Client: The target is a phage protein, or possibly one domain of it: MNSNTKQFIYDIQQRKNNYMENGLIAIQHPKKEQSEQVIQNIVEKMDMMISLVTTYMAIESESMKELKELQEEIIHAQAYIQKRKFEETQR

The starting nanobody is: QVQLQESGGGSVQAGGSLRLSCVASGSLSNIRNMDWYRQAPGKQRELVAGIFIEDFLLYGDFVKGRFTISRDNAKNTVYLQMDSLKPEDTAVYYCAALKKLSPSIRVHYWGHGTQVTVSS

In silico complex, binder last:
Amino acid sequence: MNSNTKQFIYDIQQRKNNYMENGLIAIQHPKKEQSEQVIQNIVEKMDMMISLVTTYMAIESESMKELKELQEEIIHAQAYIQKRKFEETQR
Amino acid sequence: QVQLQESGGGSVQAGGSLRLSCVASGSLSNIRNMDWYRQAPGKQRELVAGIFIEDFLLYGDFVKGRFTISRDNAKNTVYLQMDSLKPEDTAVYYCAALKKLSPSIRVHYWGHGTQVTVSS
């Protein structure tokens, strides 16, 4: 795996972790209207990151496994945030 | 289904400028980004620039401020302004659109490409 791809994966992983942390904080400390807007923005940012990884996969063949794994991590993180938001609205 | 039509390619002297256009038509819902790629014969395809929702921009390292991506949403058109062109920029330039079909599935649609030739 070349250094440009390593740096890209690292940068995306850092963004994912930050958005996951902020999403969990927003779910746990609900001023409902503000929390819902924050969570929606986080889900949209995660969607953009999935699209960035997909875009990078169009020019990278050597590290396809690692890029697919990264993409799946982001998809799972997004789904988890949405699930937790839904569960909180059912209380 | 997305159709992409590039235009604006051609021949230019080193140091010159060109502006590429890509018009999108068809089923345009859920397009997440539109990009420019280039490929010279015998070389790997490279990302030149991408424009994402909320106007997030991405450029290939070789661009070094020489190219600018922009869009006109009213015309479903994306532009690549190429300044300070070098012979190394000679390639076929492709427009691509990434469409989201589901949370886990995204599909690229590709244009036919437009030739850019830069003479020394």
């Amino acid at each position: 795996m070349n250094s440009n791809t390593k740096q890209f994966i690292y940068d995306i992983q850092q963004r994912k972790n930050n958005y996951m942390e902020n999403g969990l904080i927003a779910i746990q400390h609900p001023k409902k209207e503000q929390s819902e807007q924050v969570i929606q923005n986080i889900v949209e940012k995660m969607d953009m990151m999935i699209s960035l990884v997909t875009t990078y996969m169009a020019i990278e063949s050597e590290s396809m496994k690692e890029l697919k794994e990264l993409q799946e991590e982001i998809i799972h993180a997004q789904a988890y945030i949405q699930k937790r938001k839904f569960e909180e609205t059912q209380r | 289904q997305v159709q992409l039509q590039e235009s604006g390619g051609g021949s230019v002297q080193a140091g010159g400028s060109l502006r590429l256009s890509c018009v999108a038509s068809g089923s345009l819902s859920n397009i997440r980004n539109m990009d420019w790629y280039r490929q010279a014969p015998g070389k790997q395809r490279e990302l030149v620039a991408g424009i994402f929702i909320e106007d997030f921009l991405l450029y290939g390292d070789f661009v070094k401020g020489r190219f600018t991506i922009s869009r006109d949403n009213a015309k479903n058109t994306v532009y690549l302004q190429m300044d300070s062109l070098k012979p190394e920029d000679t390639a076929v330039y492709y427009c691509a659109a990434l469409k989201k079909l589901s949370p886990s599935i995204r599909v690229h649609y590709w244009g036919h490409g437009t030739q850019v030739t830069v003479s020394s």

Where do they meet?

Consultant: Every structure and effect here is predicted, and none comes from a binding measurement. The site is mostly helical. Binder R32, K100 and R106 form salt bridges with target D47. Binder L98 and H108 lie against target T54, and binder N33 hydrogen-bonds to target T55. CDR2 covers target M48 and L52, while the framework reaches target A58 and I59.

Client: Binder F56 rests on target M48 and L52, and binder S104 grazes target I75. Should I worry about F56->Y + S104->D?

Consultant: Yes, binding is predicted to worsen. The variant has no reliable placement, and neither substitution can be singled out. The starting nanobody remains the working design.

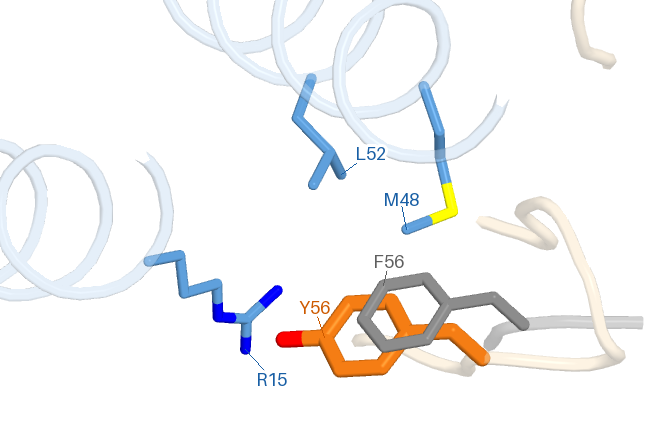
F56->Y is overlaid on the earlier pose near target R15, M48 and L52, with the old side chain gray, the new one orange and target residues blue. Throughout, dashed lines are the polar contacts of just the one model drawn; only those that persist from model to model count as bonds in the text.

Client: Binder D35, in CDR1, only brushes target T55. After D35->E, how well does it bind?

Consultant: Probably about as well as before. The longer glutamate hydrogen-bonds to target T55 and lies against it, but binder F56 loses target L52, perhaps offsetting the gain. The working design stays.

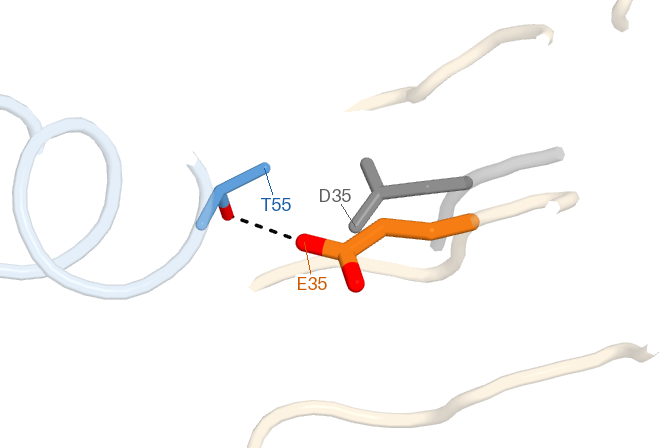
D35->E is shown beside target T55.

Client: Binder H108, in CDR3, sits against target T54. With H108->L, would binding suffer?

Consultant: Yes, it is expected to. Leucine's contacts are uncertain, but histidine's flat, polar ring may suit that threonine better.

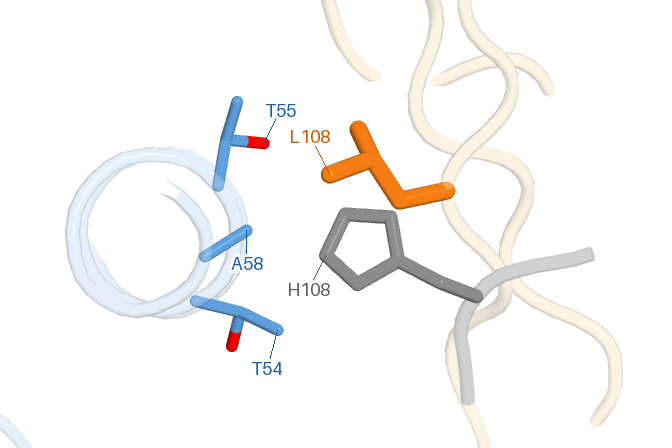
H108->L is shown with target T54, T55 and A58.

Client: Binder D35 and S104 lightly touch target T55 and I75, respectively. Should D35->G + S104->R worry me?

Consultant: No, it seems to leave predicted binding alone. The arginine forms a salt bridge with target E72 and leans on target I75. Glycine makes no lasting contact, binder L47 loses target T55, and binder F56 loses target L52. Gains and losses may cancel, and neither substitution is kept.

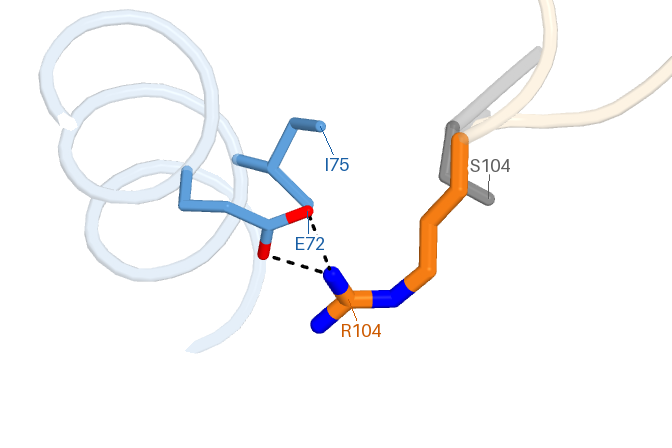
S104->R is shown with target E72 and I75.

Client: Binder P103, in CDR3, skims target I50 and I75. How is binding after P103->F?

Consultant: Probably weaker, as modelled. No dependable arrangement emerges. The loop may need proline's rigidity, or lack room for a large ring.

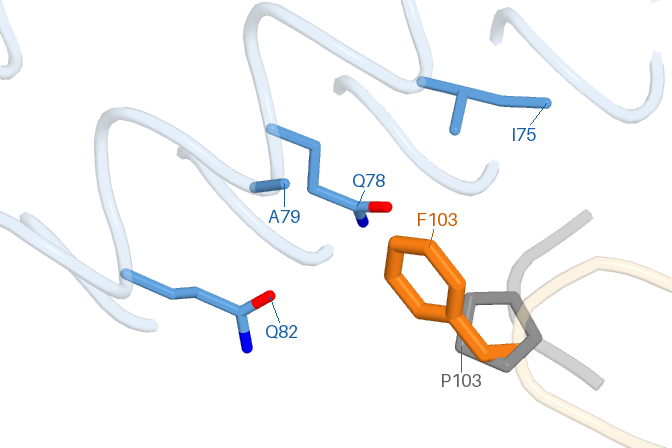
P103->F is shown with target I75, Q78, A79 and Q82.

Client: Binder L98, in CDR3, nestles against target S51 and T54. Would L98->S hurt binding?

Consultant: Yes, the predicted loss is large, and the binder's position becomes uncertain. Small, polar serine probably cannot fill the space leucine occupies against the helix.

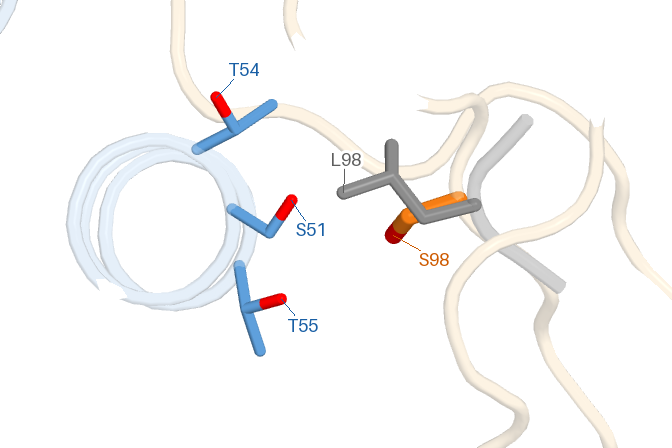
L98->S is overlaid on the earlier pose near target S51, T54 and T55.

Client: I'm worried L98->P, at that same contact with target S51 and T54, might wreck binding. Should I be?

Consultant: Yes, binding is predicted to worsen greatly. No new contacts can be trusted, but proline may both remove leucine's packing and distort the backbone.

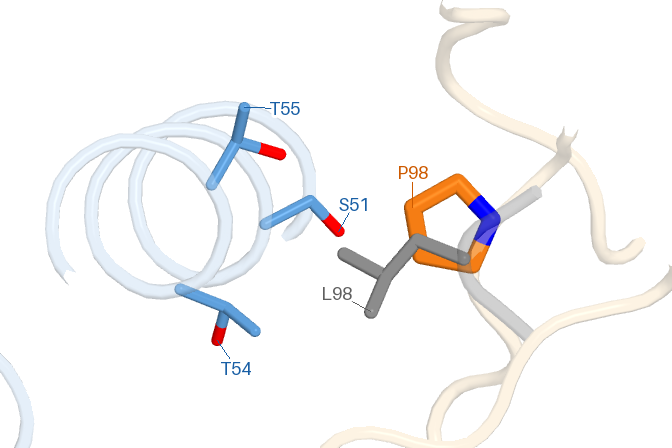
L98->P is shown with target S51, T54 and T55.

Client: Binder L58, in CDR2, just reaches target L52, while binder L98 meets target S51 and T54. How well does L58->P + L98->F bind?

Consultant: Probably far less well, with no convincing complex predicted. Proline could disturb CDR2, or phenylalanine could crowd the helix; this pair cannot distinguish them.

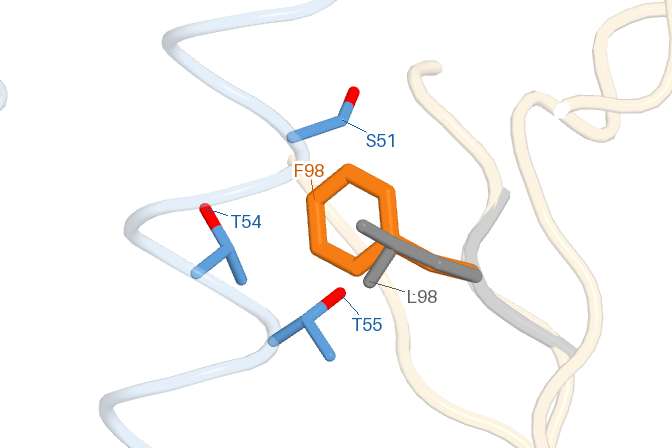
L98->F is overlaid on the earlier pose near target S51, T54 and T55.

Client: Binder D35 brushes target T55. Binder E54 forms a salt bridge with target K45 but sits near the like charge of target E44. Would binding suffer with D35->E + E54->N?

Consultant: No, predicted binding actually improves, and this becomes the working design. Binder E35 hydrogen-bonds to and rests on target T55, binder N54 grazes target M48, and binder F56 loses target L52. Since D35->E alone changes little, the gain likely comes from E54->N or the combination. Relieving repulsion from target E44 may outweigh losing the salt bridge.

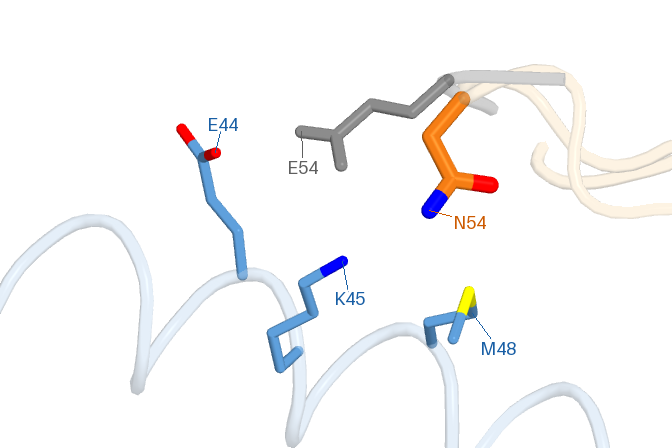
E54->N is shown with target E44, K45 and M48.

Client: Binder F52, in CDR2, now covers target M48 and L52, and binder L98 still meets target S51 and T54. Is F52->M + L98->F cause for worry?

Consultant: Yes, binding is predicted to fall sharply, with no clear docking position. Both variants containing L98->F fare badly, which casts suspicion on it without isolating it.

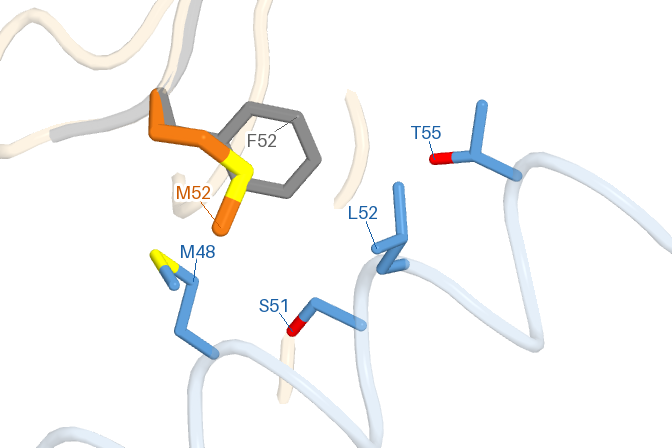
F52->M is overlaid on the earlier pose near target M48, S51, L52 and T55.

Client: Binder E35 hydrogen-bonds to target T55, and binder P103 skims target I50 and I75. After E35->Q + P103->Y, how is binding?

Consultant: Probably much poorer, and the modelled placement is unreliable. An aromatic ring at binder position 103 may again be unwelcome, though losing glutamate's charge could also matter.

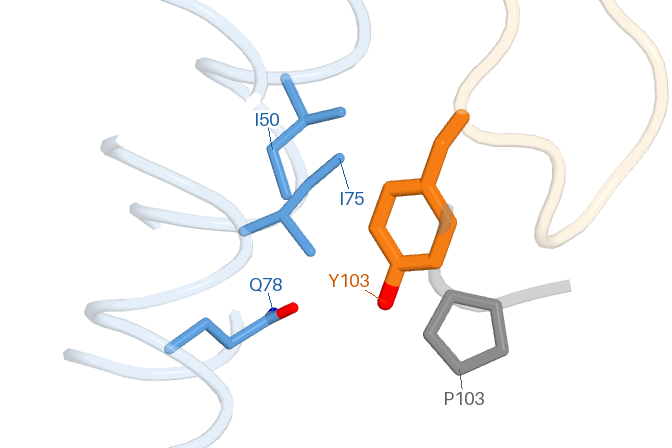
P103->Y is overlaid on the earlier pose near target I50, I75 and Q78.

Client: Binder F52 lies on target M48 and L52, and binder N54 grazes that methionine. Would F52->V + N54->A cost any binding?

Consultant: Yes, binding is expected to suffer. Valine keeps target M48 but loses target L52, and alanine has no consistent contact. Either substitution could be responsible.

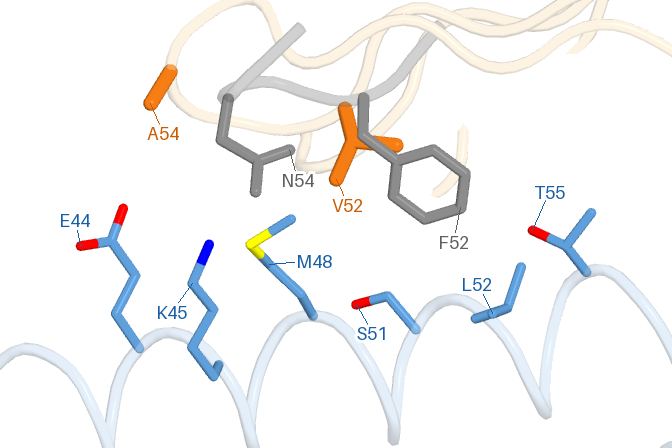
F52->V + N54->A is shown with target E44, K45, M48, S51, L52 and T55.

Client: Binder E35 has both packing and a hydrogen bond with target T55. Should I worry about E35->L?

Consultant: Yes, predicted binding is far worse, and no settled arrangement appears. Glycine is tolerated here in an earlier pair, so the trouble may be a bulky, greasy group beside threonine's hydroxyl more than the missing hydrogen bond alone.

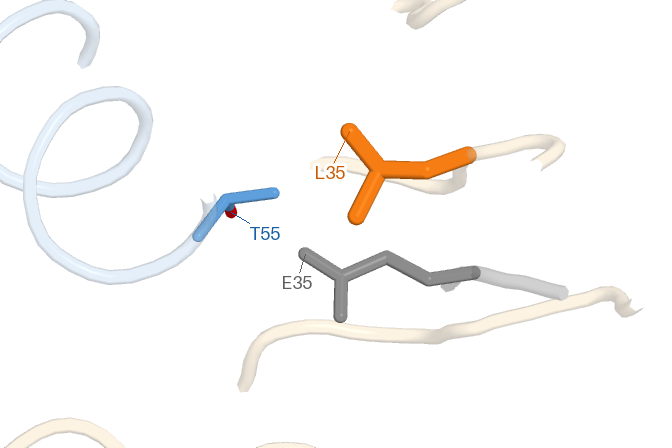
E35->L is shown beside target T55.

Client: Binder F52 contacts target M48 and L52, and binder F56 now contacts only the methionine. How well does F52->I + F56->Y bind?

Consultant: Probably much less well. The predicted geometry is too uncertain to explain why. F56->Y appears in two losing variants, but never alone.

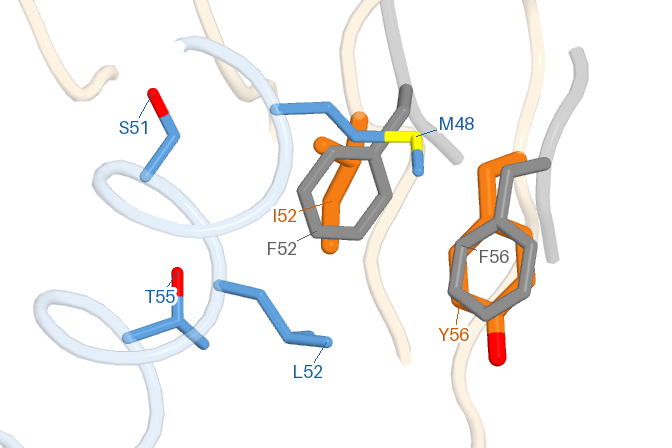
F52->I + F56->Y is shown with target M48, S51, L52 and T55.

Client: Binder N33, in CDR1, hydrogen-bonds to target T55. If N33->D were made, would binding suffer?

Consultant: Yes, severely, according to the prediction, which yields no trustworthy interface. Aspartate lacks asparagine's hydrogen-bond donor, and its charge may repel binder E35 at the same threonine.

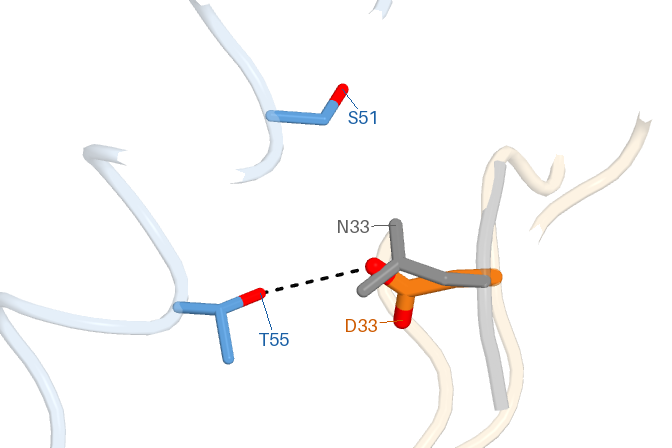
N33->D is shown with target S51 and T55.

Client: Binder F52 still covers target M48 and L52. I'm worried F52->T might wreck binding. Should I be?

Consultant: No, it is predicted to enhance binding, and it joins the working design. Threonine makes no persistent target contact, and binder L47 loses target I59, so the contacts don't explain the gain. A small polar residue may sit more comfortably here, but methionine, valine and isoleucine each come with a second substitution, preventing a clean comparison.

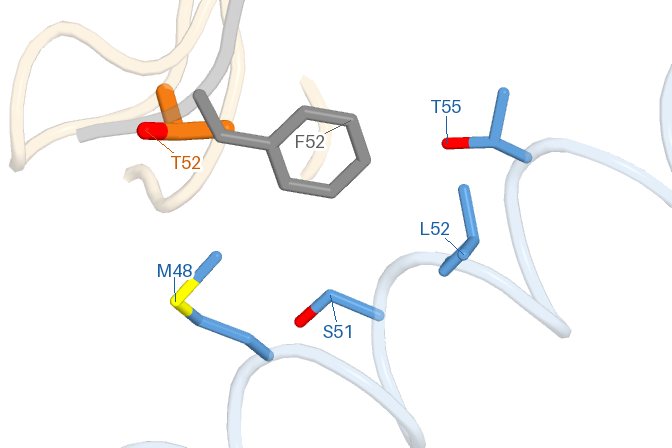
F52->T is shown with target M48, S51, L52 and T55.

Client: Binder R106, in CDR3, forms a salt bridge with target D47 and now leans on target I50 and T54. After R106->W, how well does it bind?

Consultant: Better than before, by prediction, so this substitution is kept too. Tryptophan lies across target D47, I50 and S51, and binder L47 regains target I59. Binder R32 also loses its salt bridge to target D47, and binder S104 leaves target I75. Broad ring packing plausibly outweighs the lost charge pairs.

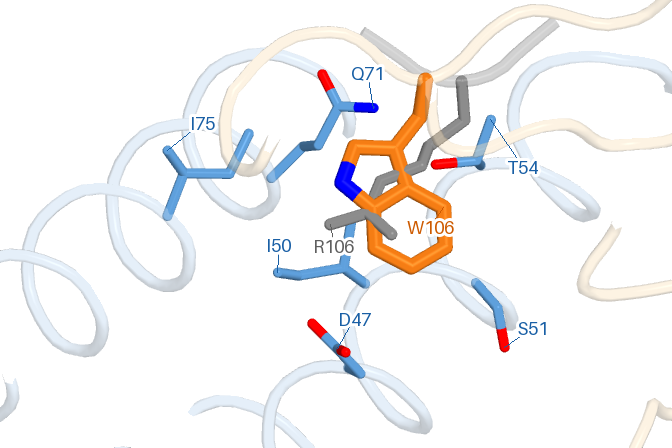
R106->W is shown with target D47, I50, S51, T54, Q71 and I75.

Client: Which design is best overall?

Consultant: The one carrying D35->E + F52->T + E54->N + R106->W. It is predicted to bind far better than the start, with a confidently modelled interface: QVQLQESGGGSVQAGGSLRLSCVASGSLSNIRNMEWYRQAPGKQRELVAGITINDFLLYGDFVKGRFTISRDNAKNTVYLQMDSLKPEDTAVYYCAALKKLSPSIWVHYWGHGTQVTVSS

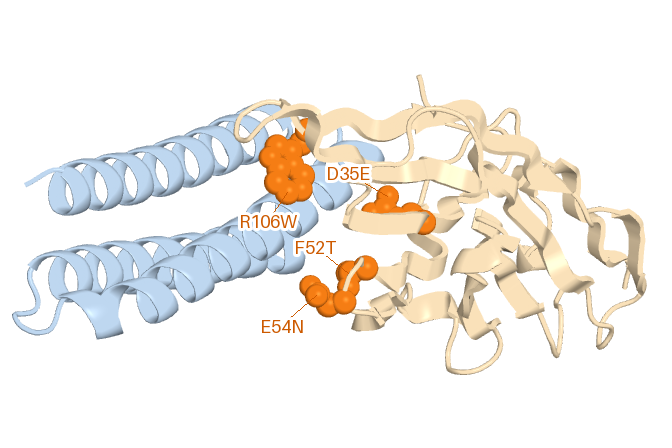
The whole final complex is shown with the target pale blue, the binder pale orange and side chains that differ from the start as orange spheres.

Client: So what does this target want from a binder?

Consultant: The predictions favor close CDR3 packing along the helix: a broad aromatic at binder 106 over target D47, I50 and S51, leucine at binder 98 against target S51 and T54, and histidine at binder 108 on target T54. Binder Y37, L47 and W110 cover the patch around target A58 and I59, and binder L58 rests on target L52.

They also favor matched polar partners. Binder K100 pairs with target D47, and binder R32 now pairs with target E44. Binder E35 hydrogen-bonds to target T55, and binder R45 to the backbone of target A58. In CDR2, small polar threonine suits position 52, and neutral asparagine appears to suit 54, at least alongside binder E35.

On the binder, they argue against serine or proline at 98, leucine at 35 or 108, aspartate at 33 and phenylalanine at 103, and probably against an acidic side chain near target E44.